# A minibinder at the surface of HpxZ

The target was the oxalurate catabolism protein HpxZ.

Target sequence: MEINLPEVLAEVIAVFEQYEKALISNDVAVLDQLFWQSPHTIRYGATENLYGYDAIVKFRASRSAIGLDRILKNTVITTYGRDFATANTEFVRANKTGRQSQTWMRTSDGWRVVAAHVSSI

Starting minibinder sequence: QNLSQYEIYLEAAMELARRLLKILKKGGKGALKEFKRLFKWFMYLYYFYLKQKKQAEKYKKKQ

Structure prediction before any mutation:
Amino acid sequence: MEINLPEVLAEVIAVFEQYEKALISNDVAVLDQLFWQSPHTIRYGATENLYGYDAIVKFRASRSAIGLDRILKNTVITTYGRDFATANTEFVRANKTGRQSQTWMRTSDGWRVVAAHVSSI
Amino acid sequence: QNLSQYEIYLEAAMELARRLLKILKKGGKGALKEFKRLFKWFMYLYYFYLKQKKQAEKYKKKQ
């Protein structure tokens, strides 16, 4: 299995950065587009457990845009073959440290997050 | 501090840079389209490397 093929890694970096830009600007349409539209998609947040795409979209529609800014550090993106990747990062937001893990899969429509976990330390 | 993580992005960028040089030497029909596509990927990797390196250096200054 090829790990970190340059072209695949570049693709995942691009969608990862699209996600971060959309998050800090609360661009809900882009955030929803980057998640896989499936009942199997899961997002665990700091205070919520979201099972399925519909729950994730509903949550984002109700979330406050205030306090979403963060600074990332120690971002590690790894690709496995051509269709699977993980993105793991630490971040600082409101003087608190957190971490986020994302599982990305290439679909016929592009790269999509199929699982995500955000927690505070 | 483990700095090997962001050096992975530089190594990937350098591999694409080597491929870009081969395209320039080979030329031919479609070379421009292939070059533009690989150059875009090279830029993503290289700028991401620079961003990660800058963040790692900021951490070192805090001792």

All structures and binding effects described here came from computational prediction, and none was measured.

## Contacts from the binder's two helices

The predicted outcome of the first substitution, F48L, was a large loss of binding. In the starting design, Phe48 of the binder's second helix lay against the target's Ile13 and Glu17, on a helix, and reached across to Thr75 and Ile77. The leucine mutant could not be placed on the target with confidence. Leucine is also hydrophobic, so the loss suggested that the reach and flat face of the aromatic ring mattered.

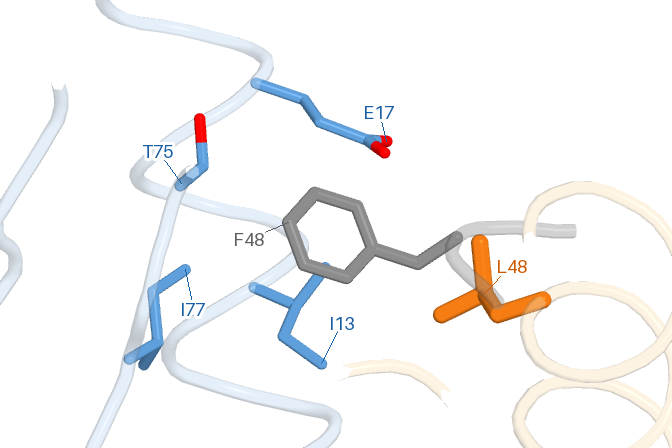
F48L beside the target's Ile13, Glu17, Thr75 and Ile77, with the old side chain in gray, the new one in orange and target residues in blue. Here and below, any dashes link polar atoms that lie close in one sampled model; a bond that most other predictions lack is treated as absent in the text.

What A12F did to predicted binding, relative to the running best, was reduce it sharply. Ala12, in the binder's first helix, had rested against the target's Pro6, and the mutant had no reliable binding arrangement. A methyl group lets a helix approach closely, and a phenyl ring probably needed more room than this spot offered.

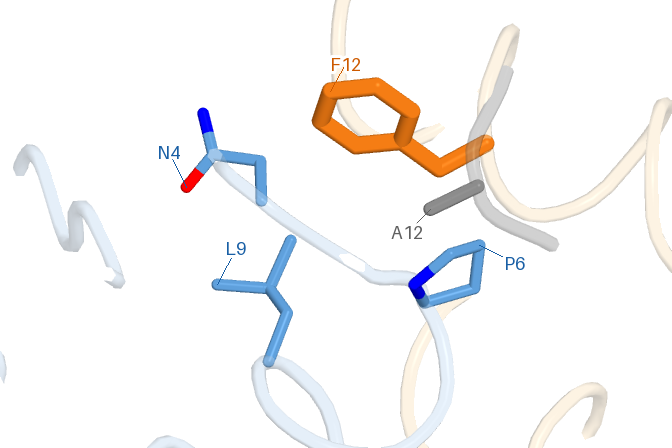
A12F near the target's Asn4, Pro6 and Leu9.

## The two ends of the binder

Y59E was a probable improvement on the target. Tyr59, late in the binder's second helix, had made no lasting contact, whereas Glu59 lay against the target's Lys73 and formed a salt bridge with it. Pairing a carboxylate with this lysine plausibly extended the interface at its edge. The mutant became the running best.

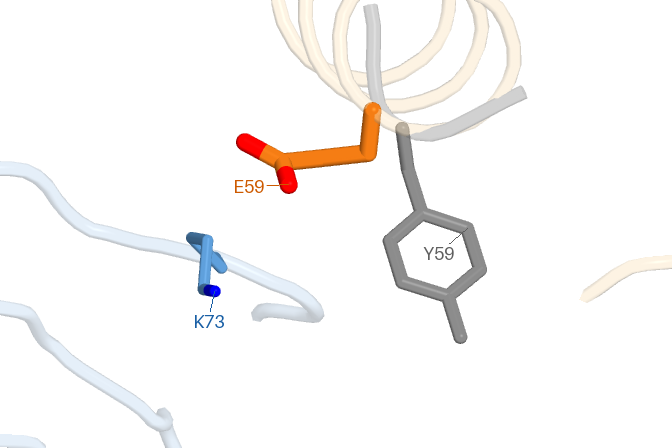
Y59E and the target's Lys73.

By the model's reckoning, the S4N mutant was about as good a binder as the running best. Position 4 lay in a loop near the binder's amino terminus, where neither serine nor asparagine engaged the target consistently. The substitution was not kept.

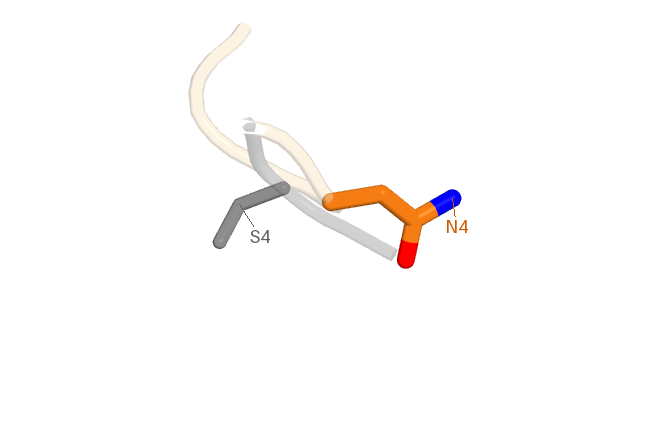
S4N, with no target residue close enough to be drawn.

## Between the target's helix and its strands

With Y9W, L45Q and Q55V introduced together, the running best was expected to remain much the better binder. The binder's Tyr9 had contacted the target's Leu9 and Ile13 while hydrogen bonding to the backbone of Thr75 and Ile77. Leu45 of the binder had covered the target's Pro6, Leu9 and Ala10, and Gln55 had only grazed Ile71, Leu72 and Lys73. No dependable complex emerged for the mutant. Losing the tyrosine hydroxyl and putting an amide against a nonpolar patch were both plausible costs, but they could not be separated.

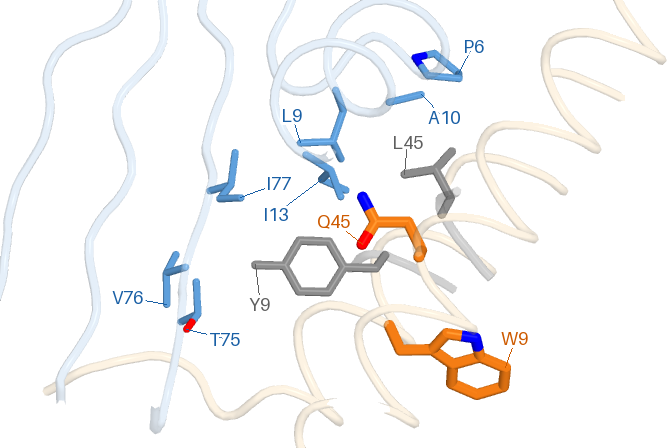
L45Q and Y9W among the target's Pro6, Leu9, Ala10, Ile13, Thr75, Val76 and Ile77.

The Q52H mutant looked, in the prediction, like a far worse binder than the running best. Gln52 of the second helix had hydrogen bonded to the backbone of the target's Thr75 in the starting design, but only brushed that residue in the running best. His52 made fuller contact with Thr75, and the binder's Tyr47 gained a hydrogen bond to the target's Glu17. These added contacts did not explain the loss.

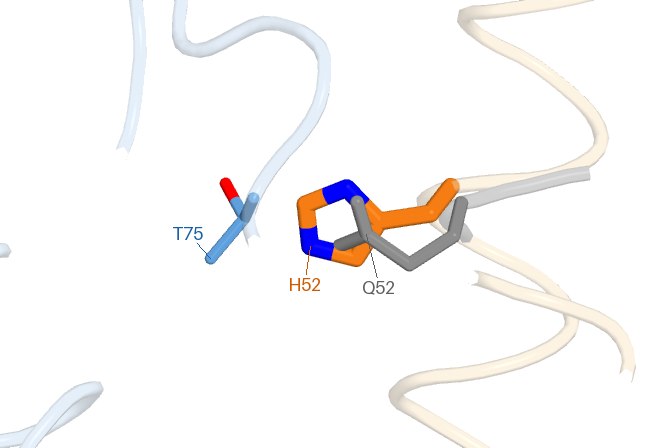
Q52H next to the target's Thr75.

The computed outcome of Q5M, Y44F and K51R together was a loss of binding. Met5 kept the binder's contact with the target's Val76 and added Asn74. Phe44 touched the target's Ala10, Ile13 and Ala14, where Tyr44 had touched only Ala14, and Arg51 preserved the salt bridge that Lys51 had made with the target's Glu17. However, the binder's unchanged Phe48 lost its contacts with Thr75 and Ile77. That loss may have outweighed the local gains, although no single substitution could be blamed.

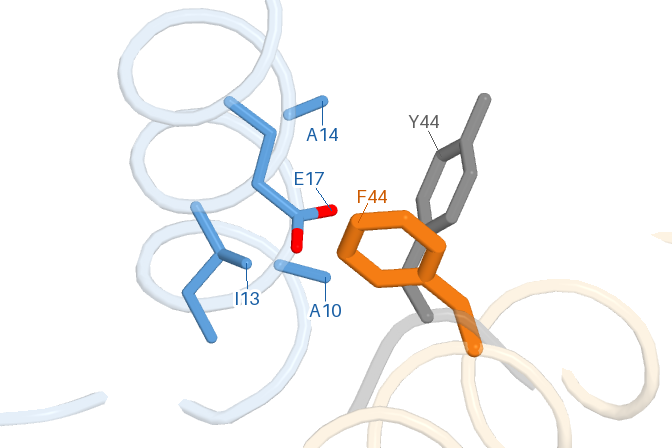
Y44F with the target's Ala10, Ile13, Ala14 and Glu17.

What the combination of Y9L, F48M and Q52A did to modelled binding was weaken it greatly. The model found no convincing position for the mutant on the target. Both of the binder's aromatic rings that had linked the target's Ile13 to Thr75 and Ile77 were gone, along with the hydroxyl of Tyr9 and the slight contact of Gln52 with Thr75. Aliphatic replacements probably could not span the same surface, though their separate effects were unknown.

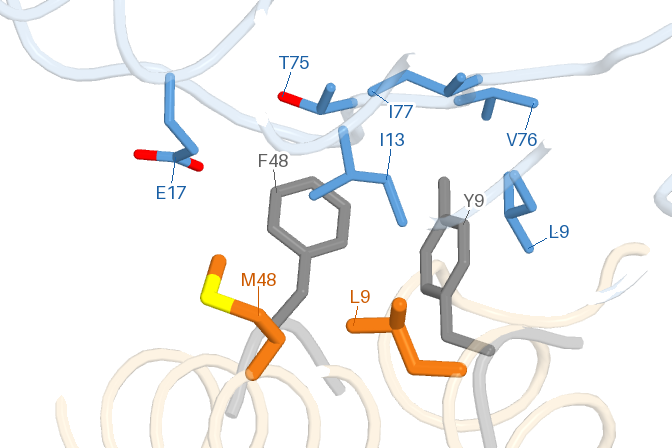
F48M and Y9L near the target's Leu9, Ile13, Glu17, Thr75, Val76 and Ile77.

L45K was a probable impairment, and a severe one. Leu45, in the binder's second helix, had faced the target's nonpolar Pro6, Leu9 and Ala10, and the lysine mutant gave no trustworthy complex. Burying a charge there would mean stripping away its water with little in return, a likely reason for the loss.

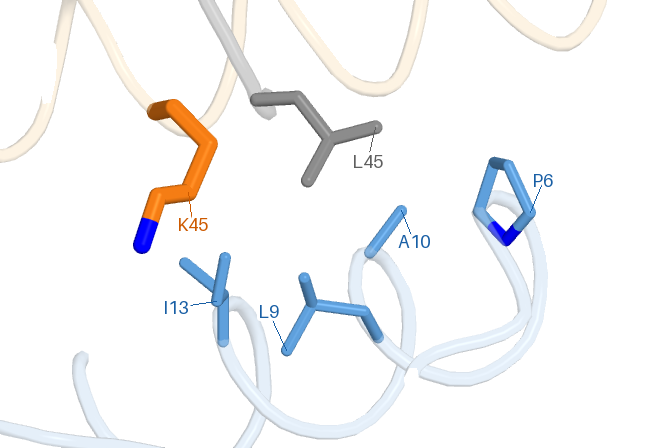
L45K facing the target's Pro6, Leu9, Ala10 and Ile13.

F48L was then tried in the design carrying Glu59, and by the model's reckoning it gave a much weaker binder than the running best. The ring that had met the target's Ile13, Glu17, Thr75 and Ile77 was removed, and the binding arrangement again became uncertain. The salt bridge available at the edge evidently could not compensate.

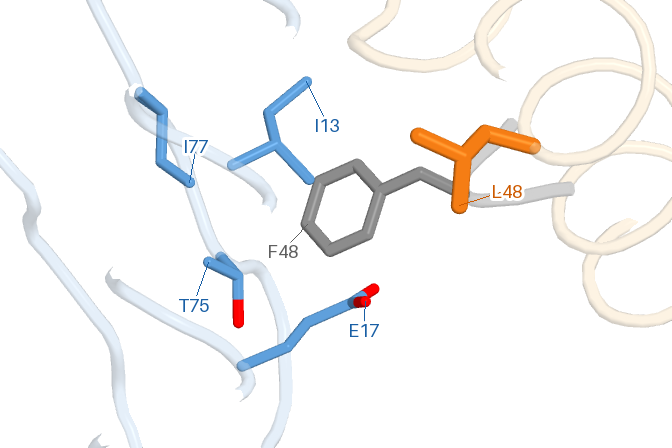
F48L in the Glu59 design, with the target's Ile13, Glu17, Thr75 and Ile77.

## Around the start of the target's helix

With L16W in place, the running best was predicted to be the better binder by a wide margin. Leu16 of the binder's first helix had sat against the target's Pro6, but Trp16 met Glu7 instead. The binder's Arg19 came into contact with Pro6, and its Trp41 lost touch with Glu7. The bulky indole appeared to disturb a close fit around the proline.

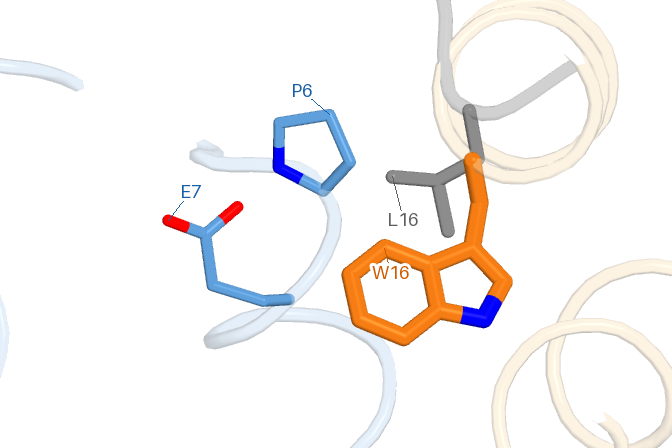
L16W beside the target's Pro6 and Glu7.

The mutant combining R19H, W41I and L45F looked like a far worse binder in the calculation. The binder's Arg19 had formed a salt bridge with the target's Glu7, Trp41 had lain along Glu7, Ala10 and Glu11, and Leu45 had covered Pro6, Leu9 and Ala10. The mutant's position could not be established. Histidine, being shorter and mostly neutral, would be a poor partner for Glu7, and Phe45 may have crowded the target's helix, but neither effect was isolated.

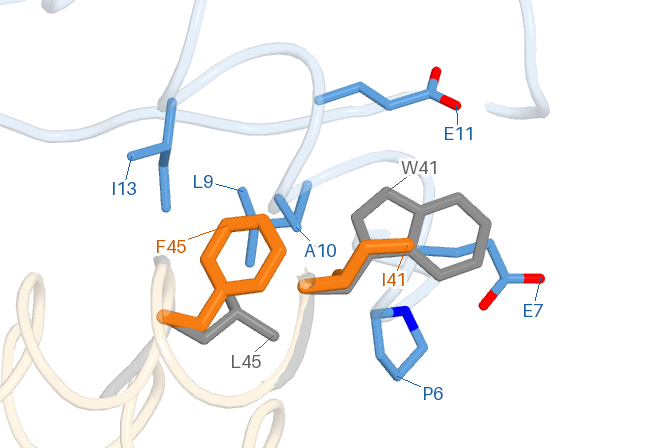
L45F and W41I, laid onto the earlier design's pose, with the target's Pro6, Glu7, Leu9, Ala10, Glu11 and Ile13.

The predicted outcome of Y9I was a loss of binding. In the binder's first helix, Ile9 still touched the target's Leu9, but it gave up the contact with Ile13 and the hydrogen bonds to the backbone of Thr75 and Ile77. This single substitution suggested that hydrophobicity alone was insufficient: tyrosine both covered nonpolar surface and delivered a hydroxyl to the target's main chain.

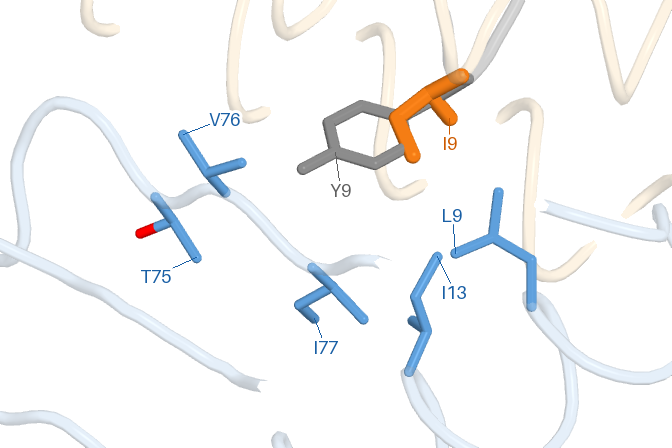
Y9I among the target's Leu9, Ile13, Thr75, Val76 and Ile77.

What L16V, L45Y and E59I together did to computed binding was reduce it heavily, and no well-defined complex remained. The binder's side chain facing the target's Pro6 was shortened, a large ring with a hydroxyl replaced leucine over Pro6, Leu9 and Ala10, and the charge that had paired with Lys73 was removed. Any of these could have contributed.

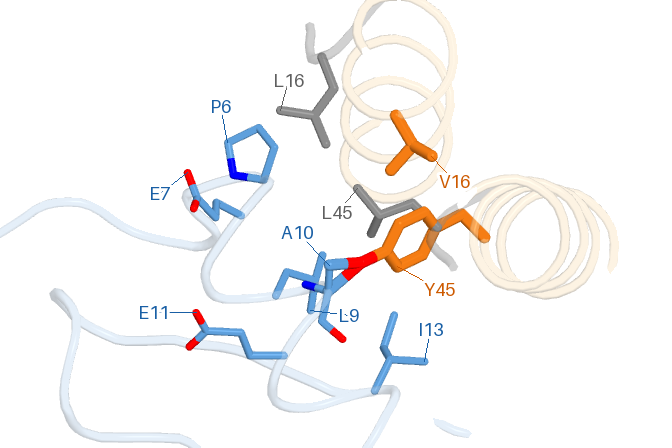
L45Y and L16V near the target's Pro6, Glu7, Leu9, Ala10, Glu11 and Ile13.

W41L was a probable improvement on the target. Leu41 of the second helix retained the tryptophan's contacts with the target's Glu7 and Ala10, though not Glu11. Meanwhile, the binder's Arg37 formed a salt bridge with Glu7 and Leu38 settled against it. The smaller side chain may have let this part of the helix approach more closely, at the price of bringing the binder's Glu34 near the like charge of Glu7. This mutant became the running best.

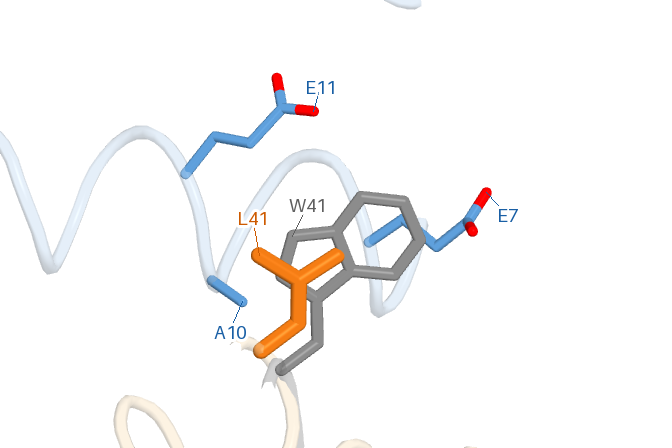
W41L with the target's Glu7, Ala10 and Glu11.

## The surface surrounding the target's Ile13

By the model's reckoning, the mutant carrying F35Y, Y44I and L45A, all in the second helix, was a stronger binder than the running best. Position 35 made no persistent target contact with either side chain. Ile44 met the target's Ala10, Ile13 and Ala14, where Tyr44 had met only Ala14. Ala45 merely skimmed Ala10 and Ile13, whereas Leu45 had by then lain against these and Leu9. The binder's Leu16 also gained contact with the target's Glu7, and Phe48 with Phe16. Smaller side chains may have let the helices nest more closely, but credit belonged to the set, and all three substitutions were carried forward.

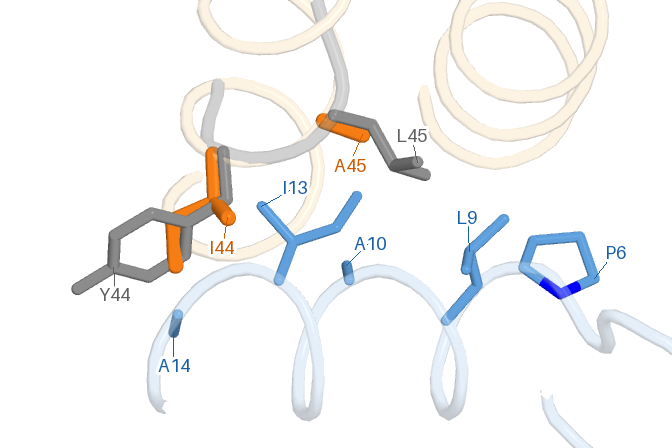
Y44I and L45A against the target's Pro6, Leu9, Ala10, Ile13 and Ala14.

With Q52N, the running best was expected to be roughly matched as a binder. Both amides made only glancing contact with the target's Thr75, so shortening the binder's side chain changed little. Gln52 was retained.

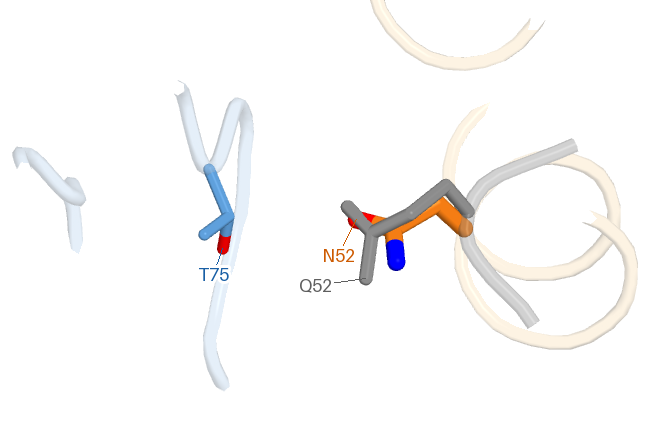
Q52N beside the target's Thr75.

The mutant combining Y9L, R19I and F48V looked like a much worse binder in the model. The binder's Leu9 touched only the target's Ile13, without the tyrosine's backbone hydrogen bonds, and Ile19 lost the salt bridge to Glu7. Val48 kept the target's Ile13 and Glu17 but no longer reached Phe16 or Ile77. The binder's Leu41 and Ile44 also lost contact with Glu7 and Ala10, respectively. A new salt bridge from its Arg37 to the target's Glu11 apparently could not offset these combined losses.

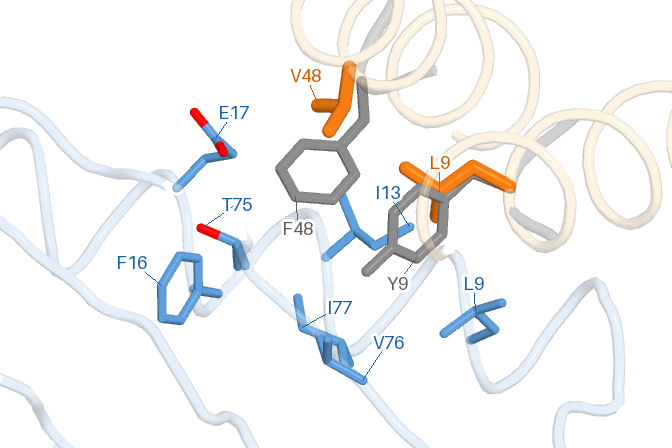
F48V and Y9L with the target's Leu9, Ile13, Phe16, Glu17, Thr75, Val76 and Ile77.

## What HpxZ asked of a binder

The best design overall carried F35Y, W41L, Y44I, L45A and Y59E. It was predicted to bind far better than the starting design, with a confidently modelled interface.

Final sequence: QNLSQYEIYLEAAMELARRLLKILKKGGKGALKEYKRLFKLFMIAYYFYLKQKKQAEKEKKKQ

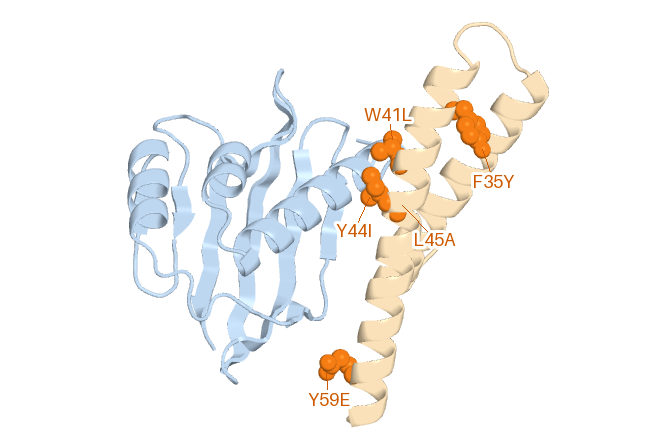
The whole final complex, with the target in pale blue, the binder in pale orange and side chains that differ from the start as orange spheres.

The predictions favored two aromatic anchors on the binder, both linking the target's helix to the region around Ile77. Tyr9 covered the target's Leu9 and Ile13 and hydrogen bonded to the backbone of Thr75 and Ile77, while Phe48 spanned Ile13, Phe16, Glu17 and Ile77. Along the target's helix, they favored small or medium aliphatic side chains: the binder's Ala12 and Leu16 at Pro6, Leu41 by Glu7 and Ala10, and Ile44 over Ala10, Ile13 and Ala14, the last tested only together with Ala45 and Tyr35.

Complementary charges lined the edges. The binder's Glu59 paired with the target's Lys73, Arg19 and Arg37 with Glu7, and Lys51 with Glu17, although only Glu59 was tested alone. The predictions argued against aliphatic replacements for either anchor, large rings at binder positions 12 and 16, lysine at 45 and histidine at 52. Every mutant with a polar or aromatic residue at 45 also fared badly, though apart from lysine these came with other substitutions.